# Antibody replacements against a Microbispora DUF397 protein

The target is a DUF397 domain-containing protein from Microbispora.

Target sequence: MAGRPTFSDATWRRACGGGNCVEVAFQDGRVGVRDGKQGDDSPVLAFTAEEWRAFLQEAKTGAFDPS

Starting antibody Fv, with each chain numbered sequentially: VH: EVQLVESGGGLVQPGGSLRLSCAASGFTISDYAIHWVRQAPGKGLEWVGLIYASDGNAIYDPKFQDRATISADNSKNTAYLQMNSLRAEDTAVYYCAREDFFGLDYWGQGTLVTVSS VL: DIQMTQSPSSLSASVGDRVTITCRASRDIFGILNWYQQKPGKAPKVLIYYADSLEEGVPSRFSGSGSGTDYTLTISSLQPEDFATYYCLQAVDRRATFGQGTKVEIK

The predicted pose of the binder on its target:
């Protein structure tokens, strides 16, 4: 838990074209992921750049597509 | 399957307007961001802007901000680019592209706009 | 805004040569750097996602590497169909930003 990123003043972007979608921020060498519906009230999951790239690579193959 | 088709290019006089369409098939545009990218003859790719078709929110490169409008009609699964006050340097092939997972994965064939007197 | 500086702007090479193209970002882009190939009169076609993931159907002579601000596309043994213009693209922020392009020409 120590050294956990805060993403204060981060710029959040949509990960999708929809209005209520996952938001992603890039700050201080870390990637934050949050619930766009909750905005600043959302819990934030934090990942390294390497973890985030690995997720994107798998997502791109269609591995996480709903049927 | 996934396809984007641009249309509406052609010859335009300086000071005129362009109105381009990007018709999508094989996916629902309201699930994605749609980008407009242009390329002047012999030059590199230049980003114009994007739209989130779900709510109509558009983001532009500042140099187009005052004369470009990107819009979408979800019932037609189509995005649009309107540019006014055209100049010779706006001569380019205009592409639309779909963003998926931080990348532009599908591009249209492009439509040529020529601005000349 | 993130600026992408691509080099060289052009190069001449022979079939069989090893070709290296670089992109530098003005700040960390977290490995979210894609490479595109474009032939005259055609739309760009993606080669590599996320610095080093080869798109399905792309020949294995293409490879990518890099992290942080510095990224490299390598063609290990240039083939006749590889004479094209190559672009890098970052999409970390809300704007897509392209490098200036690298034209690879036959020597």
């Amino acid at each position: 838990m120590a050294g956990r990123p805060t993403f204060s003043d981060a710029t959040w972007r949509r990960a999708c074209g929809g209005g209520n979608c996952v938001e992603v921020a890039f700050q201080d060498g870390r990637v934050g992921v949050r619930d766009g519906k909750q905005g600043d009230d959302s819990p934030v999951l934090a990942f390294t750049a390497e973890e985030w790239r690995a997720f994107l690579q798998e997502a791109k193959t269609g591995a996480f597509d709903p049927s | 399957e996934v396809q984007l088709v641009e249309s509406g290019g052609g010859l335009v006089q300086p000071g005129g307007s362009l109105r381009l369409s990007c018709a999508a098939s094989g996916f629902t545009i309201s699930d994605y961001a749609i980008h407009w990218v242009r390329q002047a003859p012999g030059k590199g790719l230049e980003w114009v802007g994007l739209i989130y078709a779900s709510d109509g929110n558009a983001i532009y490169d500042p140099k187009f901000q005052d004369r470009a409008t990107i819009s979408a009609d979800n019932s037609k699964n189509t995005a649009y680019l309107q540019m006014n006050s055209l100049r010779a340097e706006d001569t380019a092939v205009y592409y639309c592209a779909r963003e998926d997972f931080f990348g532009l994965d599908y591009w249209g064939q492009g439509t040529l706009v020529t601005v000349s007197s | 805004d993130i600026q992408m500086t691509q080099s060289p702007s052009s190069l001449s090479a022979s079939v069989g040569d090893r070709v290296t193209i670089t992109c530098r970002a003005s700040r960390d882009i977290f490995g979210i750097l894609n490479w595109y190939q474009q032939k005259p009169g055609k739309a760009p076609k993606v080669l590599i996602y996320y610095a080093d993931s080869l798109e399905e159907g792309v020949p294995s002579r293409f490879s990518g590497s890099g992290s942080g601000t510095d990224y490299t596309l390598t063609i290990s043994s240039l083939q006749p169909e590889d004479f094209a213009t190559y672009y890098c693209l970052q999409a970390v922020d809300r704007r897509a930003t392209f490098g200036q392009g690298t034209k690879v020409e036959i020597k």

Nothing here is measured: all structures and effects on binding are computed predictions.

## Trial 1: heavy-chain aspartate 55 to asparagine and phenylalanine 102 to isoleucine

Checked in silico, this pair looks like a large downgrade. In the parent, Asp55 in CDR-H2 forms a salt bridge with target Arg14, and Phe102 in CDR-H3 packs against target Arg13, Val24, Phe26, Trp52 and Leu56. The variant has no reliable pose. Losing the charge, the ring or both may be responsible.

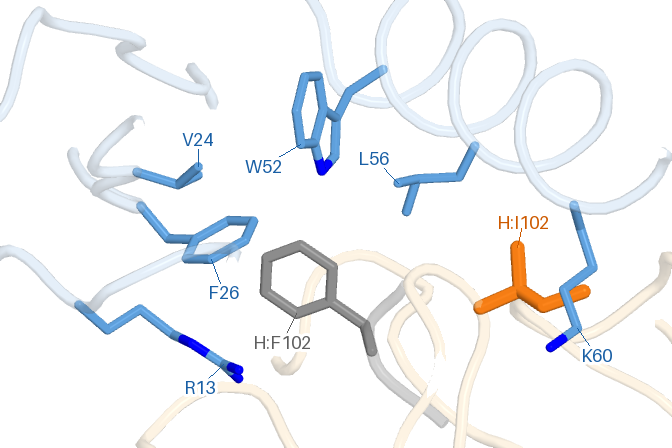
Heavy-chain phenylalanine 102 to isoleucine, overlaid on the parent's pose near target Phe26 and Trp52, with the old side chain gray, the new orange and target residues blue. Dashes in these pictures mark polar contacts in a single prediction; the text counts only contacts that most of the models share.

## Trial 2: heavy-chain tyrosine 52 to serine and aspartate 55 to leucine

Predicted affinity falls far below the parent's. Tyr52 in CDR-H2 lies against target Arg14 and Gly17. Serine is much smaller, and leucine cannot keep Asp55's salt bridge, so the loop probably loses two holds on Arg14. No dependable pose emerges.

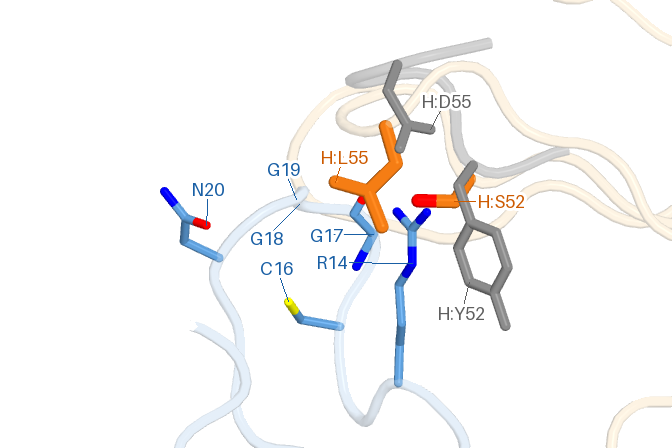
Heavy-chain tyrosine 52 to serine and aspartate 55 to leucine, overlaid on the parent's pose near target Arg14 and Gly17.

## Trial 3: light-chain glycine 31 to tyrosine, tyrosine 49 to serine and alanine 91 to methionine

Given these replacements, the variant is expected to surpass the parent in binding. Gly31 in CDR-L1 only grazes target Arg53, whereas tyrosine packs along the target helix at Ala49, Glu50 and Arg53 and hydrogen-bonds to Glu50. Framework Ser49 gives up most contact with target Lys60, and Met91 keeps a backbone hydrogen bond to target Arg13. Tyr31 is a plausible contributor, though not isolated. This becomes the parent.

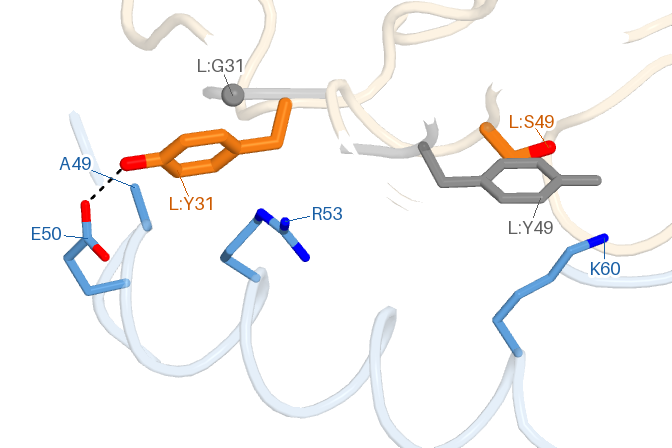
Light-chain glycine 31 to tyrosine and tyrosine 49 to serine, with target Ala49, Glu50, Arg53 and Lys60.

## Trial 4: light-chain tyrosine 31 to glutamate and serine 49 to tyrosine

In silico, this looks like a major step down, and the pose becomes uncertain. Glutamate removes the ring from the helix and may be repelled by target Glu50. Tyr49 was compatible with the starting pose, so suspicion falls mainly on Glu31.

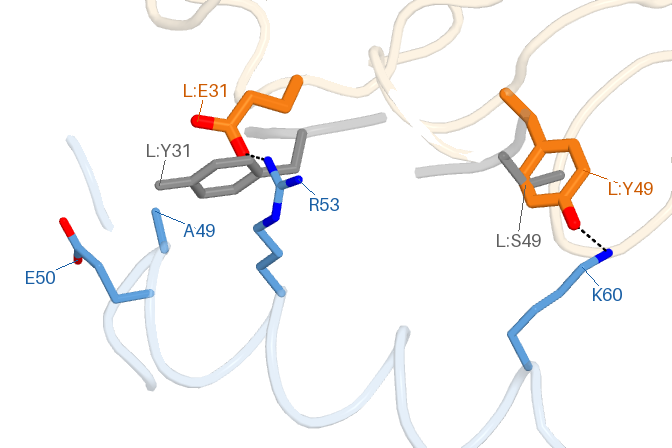
Light-chain tyrosine 31 to glutamate and serine 49 to tyrosine, with target Glu50, Arg53 and Lys60.

## Trial 5: heavy-chain serine 54 to lysine and light-chain aspartate 93 to arginine

Modelled affinity declines relative to the parent. Ser54 hydrogen-bonds to the backbone of target Gly17 and Gly19, while lysine only packs against Gly18. In CDR-L3, Arg93 trades a backbone hydrogen bond with target Arg13 for a hydrogen bond to Thr11. Added positive charge may suit the neighborhood of target Arg13 and Arg14 poorly.

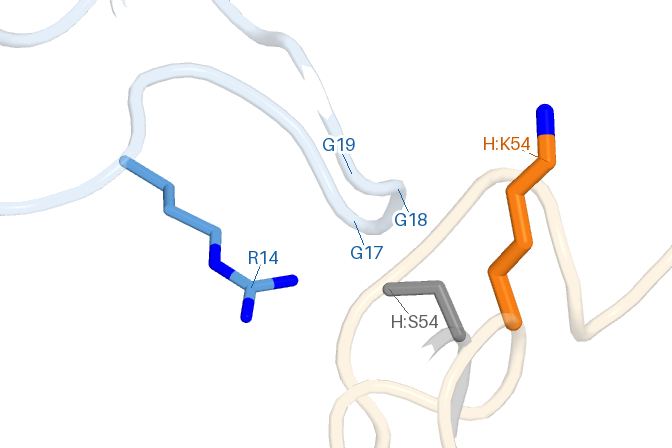
Heavy-chain serine 54 to lysine, with target Arg14 and Gly17 to Gly19.

## Trial 6: heavy-chain serine 54 to aspartate and light-chain arginine 94 to serine

This variant is expected to bind better than the parent. Asp54 keeps serine's contacts with target Gly18 and Gly19. Arg94 in CDR-L3 contacts target Thr11 and Trp12, whereas serine merely brushes Arg13. Both replacements make the antibody more negative near the target's arginines, which may outweigh the lost contacts. Both carry forward.

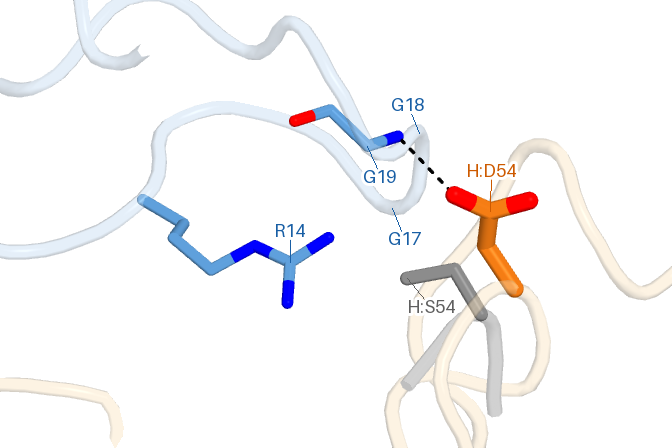
Heavy-chain serine 54 to aspartate, with target Arg14 and Gly17 to Gly19.

## Trial 7: heavy-chain phenylalanine 102 to tyrosine and light-chain serine 94 to glycine

Checked computationally, the pair looks like a downgrade. Phe102 sits among target Arg13, Ala15, Val24, Phe26 and Trp52, but tyrosine packs only against Leu56. Its hydroxyl may fit this largely nonpolar pocket badly. Gly94, like serine, hardly touches target Arg13.

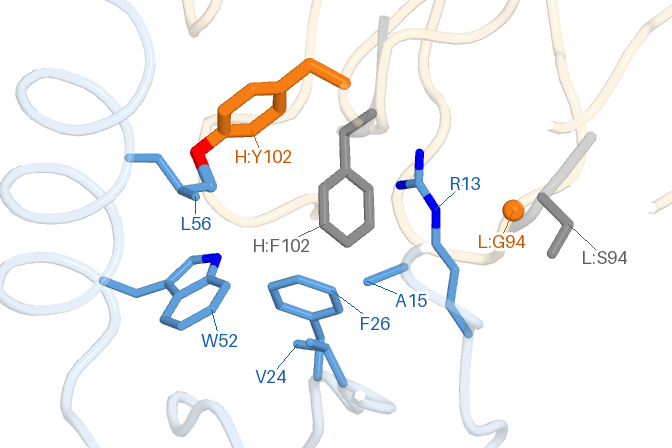
Heavy-chain phenylalanine 102 to tyrosine and light-chain serine 94 to glycine, with target Arg13, Phe26, Trp52 and Leu56.

## Trial 8: heavy-chain tyrosine 32 to leucine and light-chain tyrosine 31 to arginine

In silico, affinity drops far below the parent's. Position 32 in CDR-H1 only skims target Gly17 with either side chain. Arg31 loses tyrosine's contacts with target Ala49 and Glu50 and brings a positive charge close to Arg53, a likely penalty.

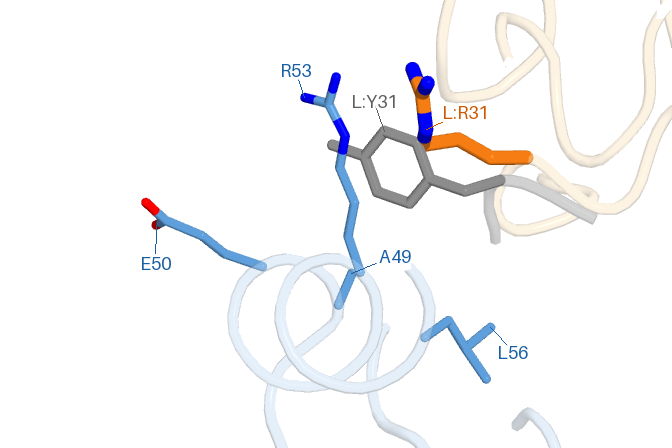
Light-chain tyrosine 31 to arginine, with target Ala49, Glu50 and Arg53.

## Trial 9: heavy-chain phenylalanine 101 to tyrosine, light-chain phenylalanine 30 to leucine and glutamate 55 to serine

With these replacements, predicted binding falls well short of the parent's. Tyr101 loses phenylalanine's packing against target Ala15, Phe55 and Leu56, keeping Ala59 and adding Lys60. Leu30 in CDR-L1 still reaches target Phe26 but loses Val31 and a backbone hydrogen bond to Trp52. Ser55 in CDR-L2 drops a salt bridge with target Lys60. Any of these could matter.

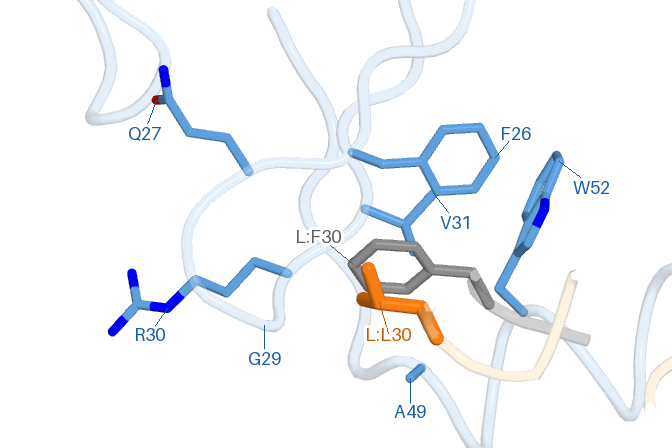
Light-chain phenylalanine 30 to leucine, with target Phe26, Val31 and Trp52.

## Trial 10: heavy-chain aspartate 55 to leucine and light-chain tyrosine 31 to histidine

The calculation suggests a downgrade. Leu55 touches target Arg14 without a salt bridge. His31 keeps target Arg53 but loses Ala49 and the hydrogen bond to Glu50, perhaps because it is shorter than tyrosine.

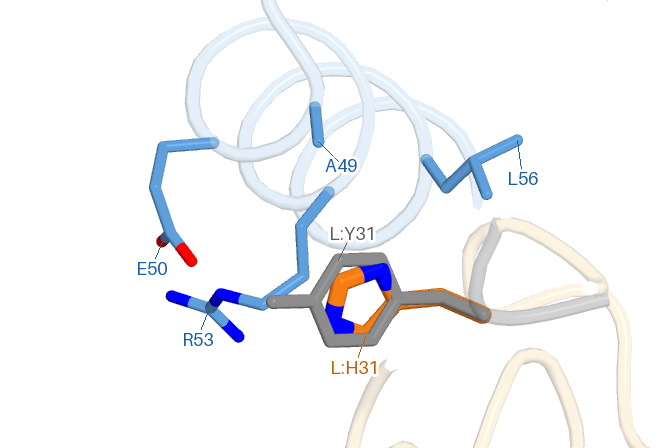
Light-chain tyrosine 31 to histidine, with target Ala49, Glu50 and Arg53.

## Trial 11: heavy-chain aspartate 54 to glycine and light-chain serine 94 to arginine

Computed affinity declines relative to the parent. Gly54 exchanges contacts with target Gly18 and Gly19 for a backbone hydrogen bond to Gly17. Arg94 regains target Thr11 and Trp12. This undoes the charge shift of trial 6, supporting the idea that charge matters more here than those contacts.

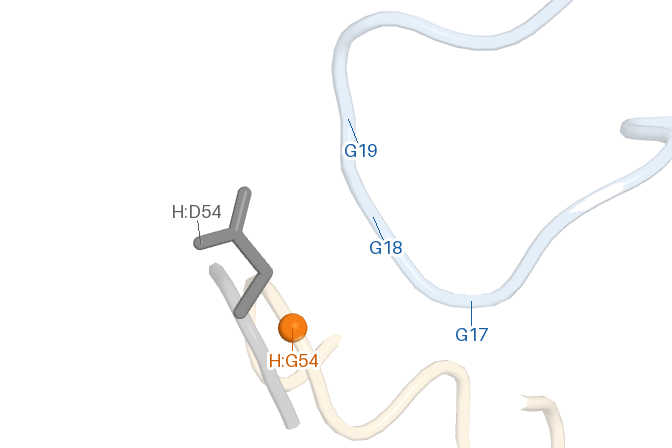
Heavy-chain aspartate 54 to glycine, with target Gly17, Gly18 and Gly19.

## Trial 12: heavy-chain phenylalanine 101 to tryptophan and light-chain tyrosine 50 to valine

Given this pair, the variant is expected to bind less well than the parent. Trp101 moves into the pocket around target Val24, Phe26 and Trp52, while heavy-chain Phe102 loses target Arg13 and Ala15. The larger ring may simply displace its neighbor. Val50 in CDR-L2 keeps target Leu56 but loses Lys60.

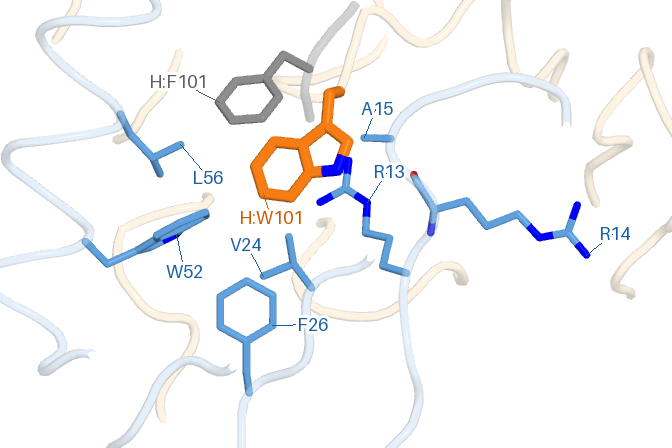
Heavy-chain phenylalanine 101 to tryptophan, with target Arg13, Val24, Phe26 and Trp52.

## Trial 13: heavy-chain aspartate 55 to tyrosine and light-chain phenylalanine 30 to asparagine

Checked in silico, this looks like a steep downgrade, with no trustworthy pose. Tyrosine cannot form the salt bridge to target Arg14, and polar asparagine is probably a poor substitute for the ring lying against target Phe26, Gly29, Arg30 and Val31.

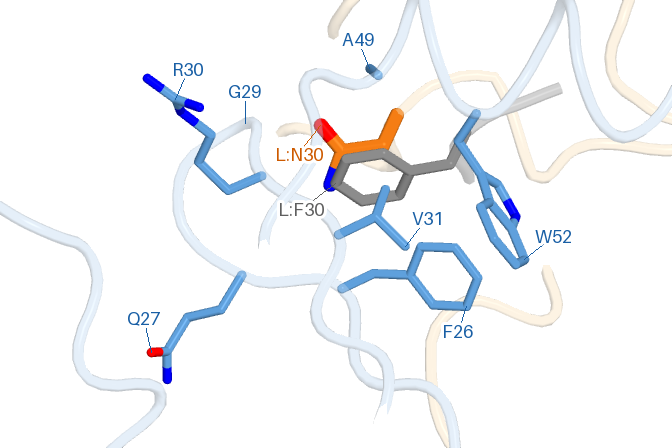
Light-chain phenylalanine 30 to asparagine, with target Phe26, Gly29, Arg30 and Val31.

## Trial 14: heavy-chain tyrosine 52 to glutamine and light-chain serine 49 to lysine

Predicted affinity is on par with the parent's. Gln52 still packs against target Arg14, so a ring appears dispensable here. Lys49 makes less contact with target Lys60 than serine does, while heavy-chain Asp54 gains a salt bridge to target Arg14. The parent stays.

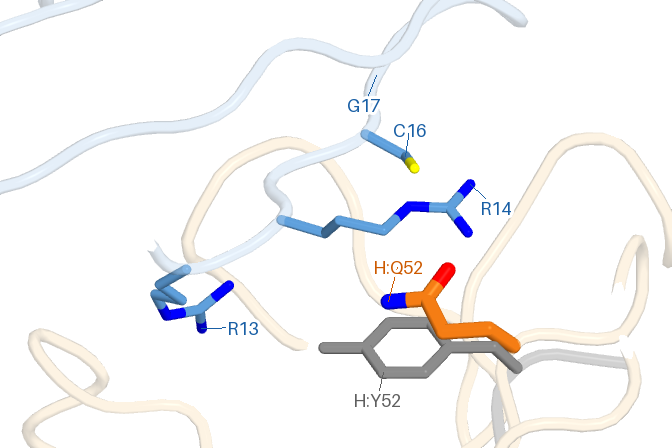
Heavy-chain tyrosine 52 to glutamine, with target Arg14 and Gly17.

## Trial 15: heavy-chain aspartate 54 to serine, phenylalanine 102 to leucine and light-chain tyrosine 31 to histidine

This variant is expected to bind far less well than the parent. Leu102 keeps target Arg13 and Trp52 but loses Ala15, Val24 and Phe26, suggesting an underfilled pocket. His31 again retains only target Arg53. Ser54 restores a hydrogen bond to target Gly17 but removes a negative charge.

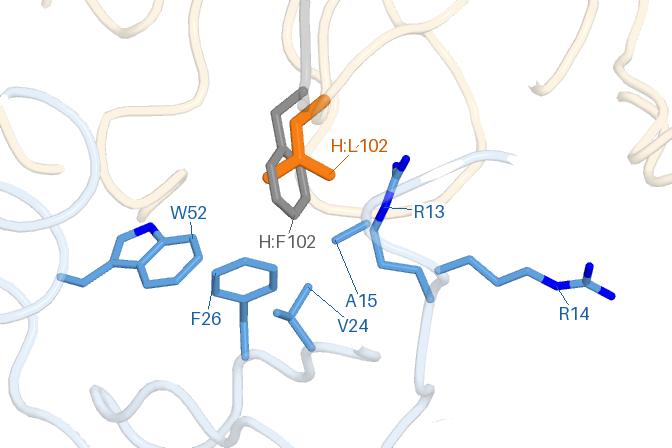
Heavy-chain phenylalanine 102 to leucine, with target Arg13, Val24, Phe26 and Trp52.

## Trial 16: heavy-chain phenylalanine 102 to glutamine and light-chain phenylalanine 30 to alanine

In silico, the pair looks like a large loss. Gln102 leaves the pocket and hydrogen-bonds to target Lys60. Ala30 loses the Phe26 patch and only grazes target Ala49. Removing both rings probably strips away much of the nonpolar interface.

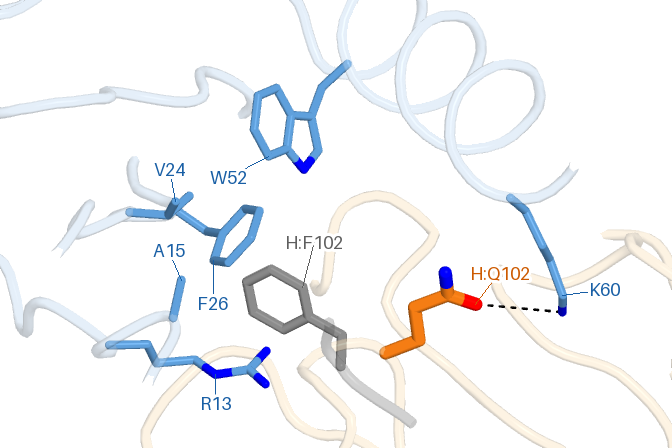
Heavy-chain phenylalanine 102 to glutamine, with target Phe26, Trp52 and Lys60.

## Trial 17: heavy-chain glycine 103 to isoleucine and light-chain valine 92 to lysine

Modelled affinity improves over the parent. Ile103 brushes target Lys60, where glycine has no steady contact. Lys92 keeps valine's packing against target Phe26 and backbone hydrogen bond to Arg13. These contacts do not explain the gain. Shifts elsewhere may contribute: heavy-chain Asp54 trades the target's glycine loop for a salt bridge with Arg14, and heavy-chain Phe101 bonds backbone to backbone with target Cys16. However, both also appear in trial 14 without benefit. This becomes the parent.

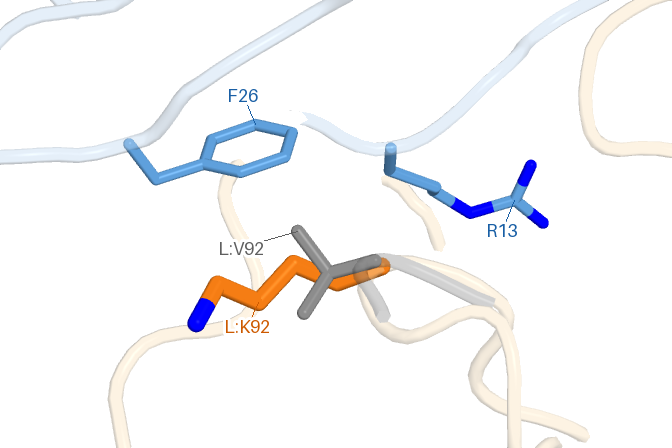
Light-chain valine 92 to lysine, with target Arg13 and Phe26.

## Trial 18: light-chain tyrosine 31 to glycine and serine 94 to arginine

Given these reversions, predicted binding falls far short of the parent's. Gly31 loses the helix packing and the hydrogen bond to target Glu50. Arg94 bonds to the backbone of target Trp12 but lies against the like-charged Arg13. Either could contribute.

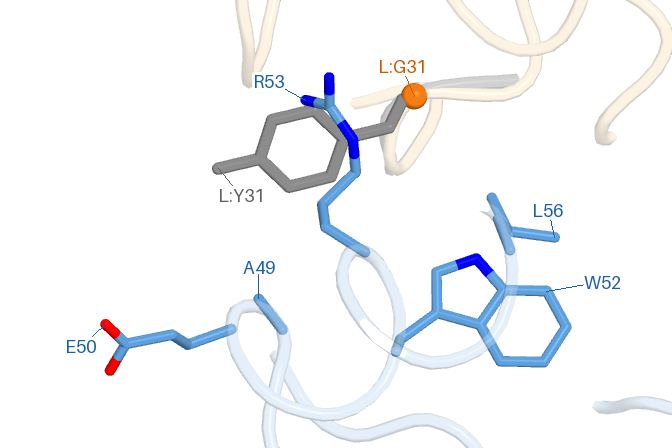
Light-chain tyrosine 31 to glycine, with target Ala49, Glu50 and Arg53.

## The final design

The best design comes from trial 17 and is predicted to bind far better than the start, with a confidently modelled interface. It carries heavy-chain Asp54 and Ile103, and light-chain Tyr31, Ser49, Met91, Lys92 and Ser94.

Final sequence: VH: EVQLVESGGGLVQPGGSLRLSCAASGFTISDYAIHWVRQAPGKGLEWVGLIYADDGNAIYDPKFQDRATISADNSKNTAYLQMNSLRAEDTAVYYCAREDFFILDYWGQGTLVTVSS VL: DIQMTQSPSSLSASVGDRVTITCRASRDIFYILNWYQQKPGKAPKVLISYADSLEEGVPSRFSGSGSGTDYTLTISSLQPEDFATYYCLQMKDSRATFGQGTKVEIK

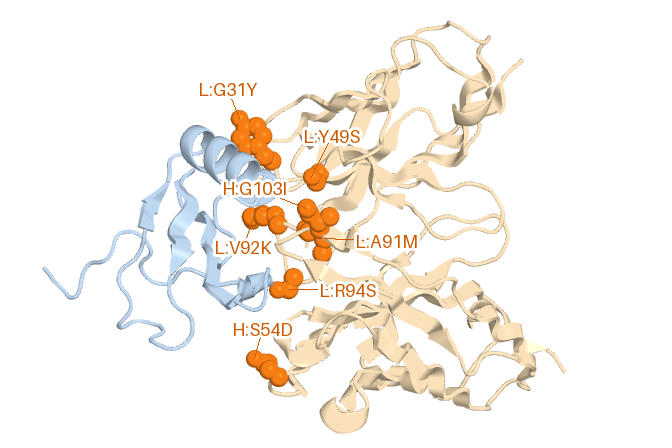
The final complex, with the target pale blue, the antibody pale orange and side chains that differ from the start as orange spheres.

## What this target wants

No replacement was tested alone, so these preferences are inferred from combinations.

The predictions favor three phenylalanines: heavy-chain 102 in the pocket at target Val24 and Trp52, heavy-chain 101 against target Ala15, Phe55 and Ala59, and light-chain 30 against target Phe26 and Val31. On the helix, they favor light-chain Tyr31, which combines packing with a hydrogen bond to target Glu50.

They also favor acids facing the target's basic residues. Heavy-chain Asp54 and Asp55 pair with target Arg14, and heavy-chain Glu99 with Arg13. Light-chain Asp52 and Glu55 pair with target Arg53 and Lys60, respectively. Glu99 and Asp52 were never varied.

The predictions argue against smaller, larger or more polar substitutes for the phenylalanines, against replacing light-chain Tyr31, and against neutralizing heavy-chain Asp55. Positive charge appears unwelcome at heavy-chain 54 and light-chain 31, 93 and 94, although lysine is tolerated at light-chain 49 and 92.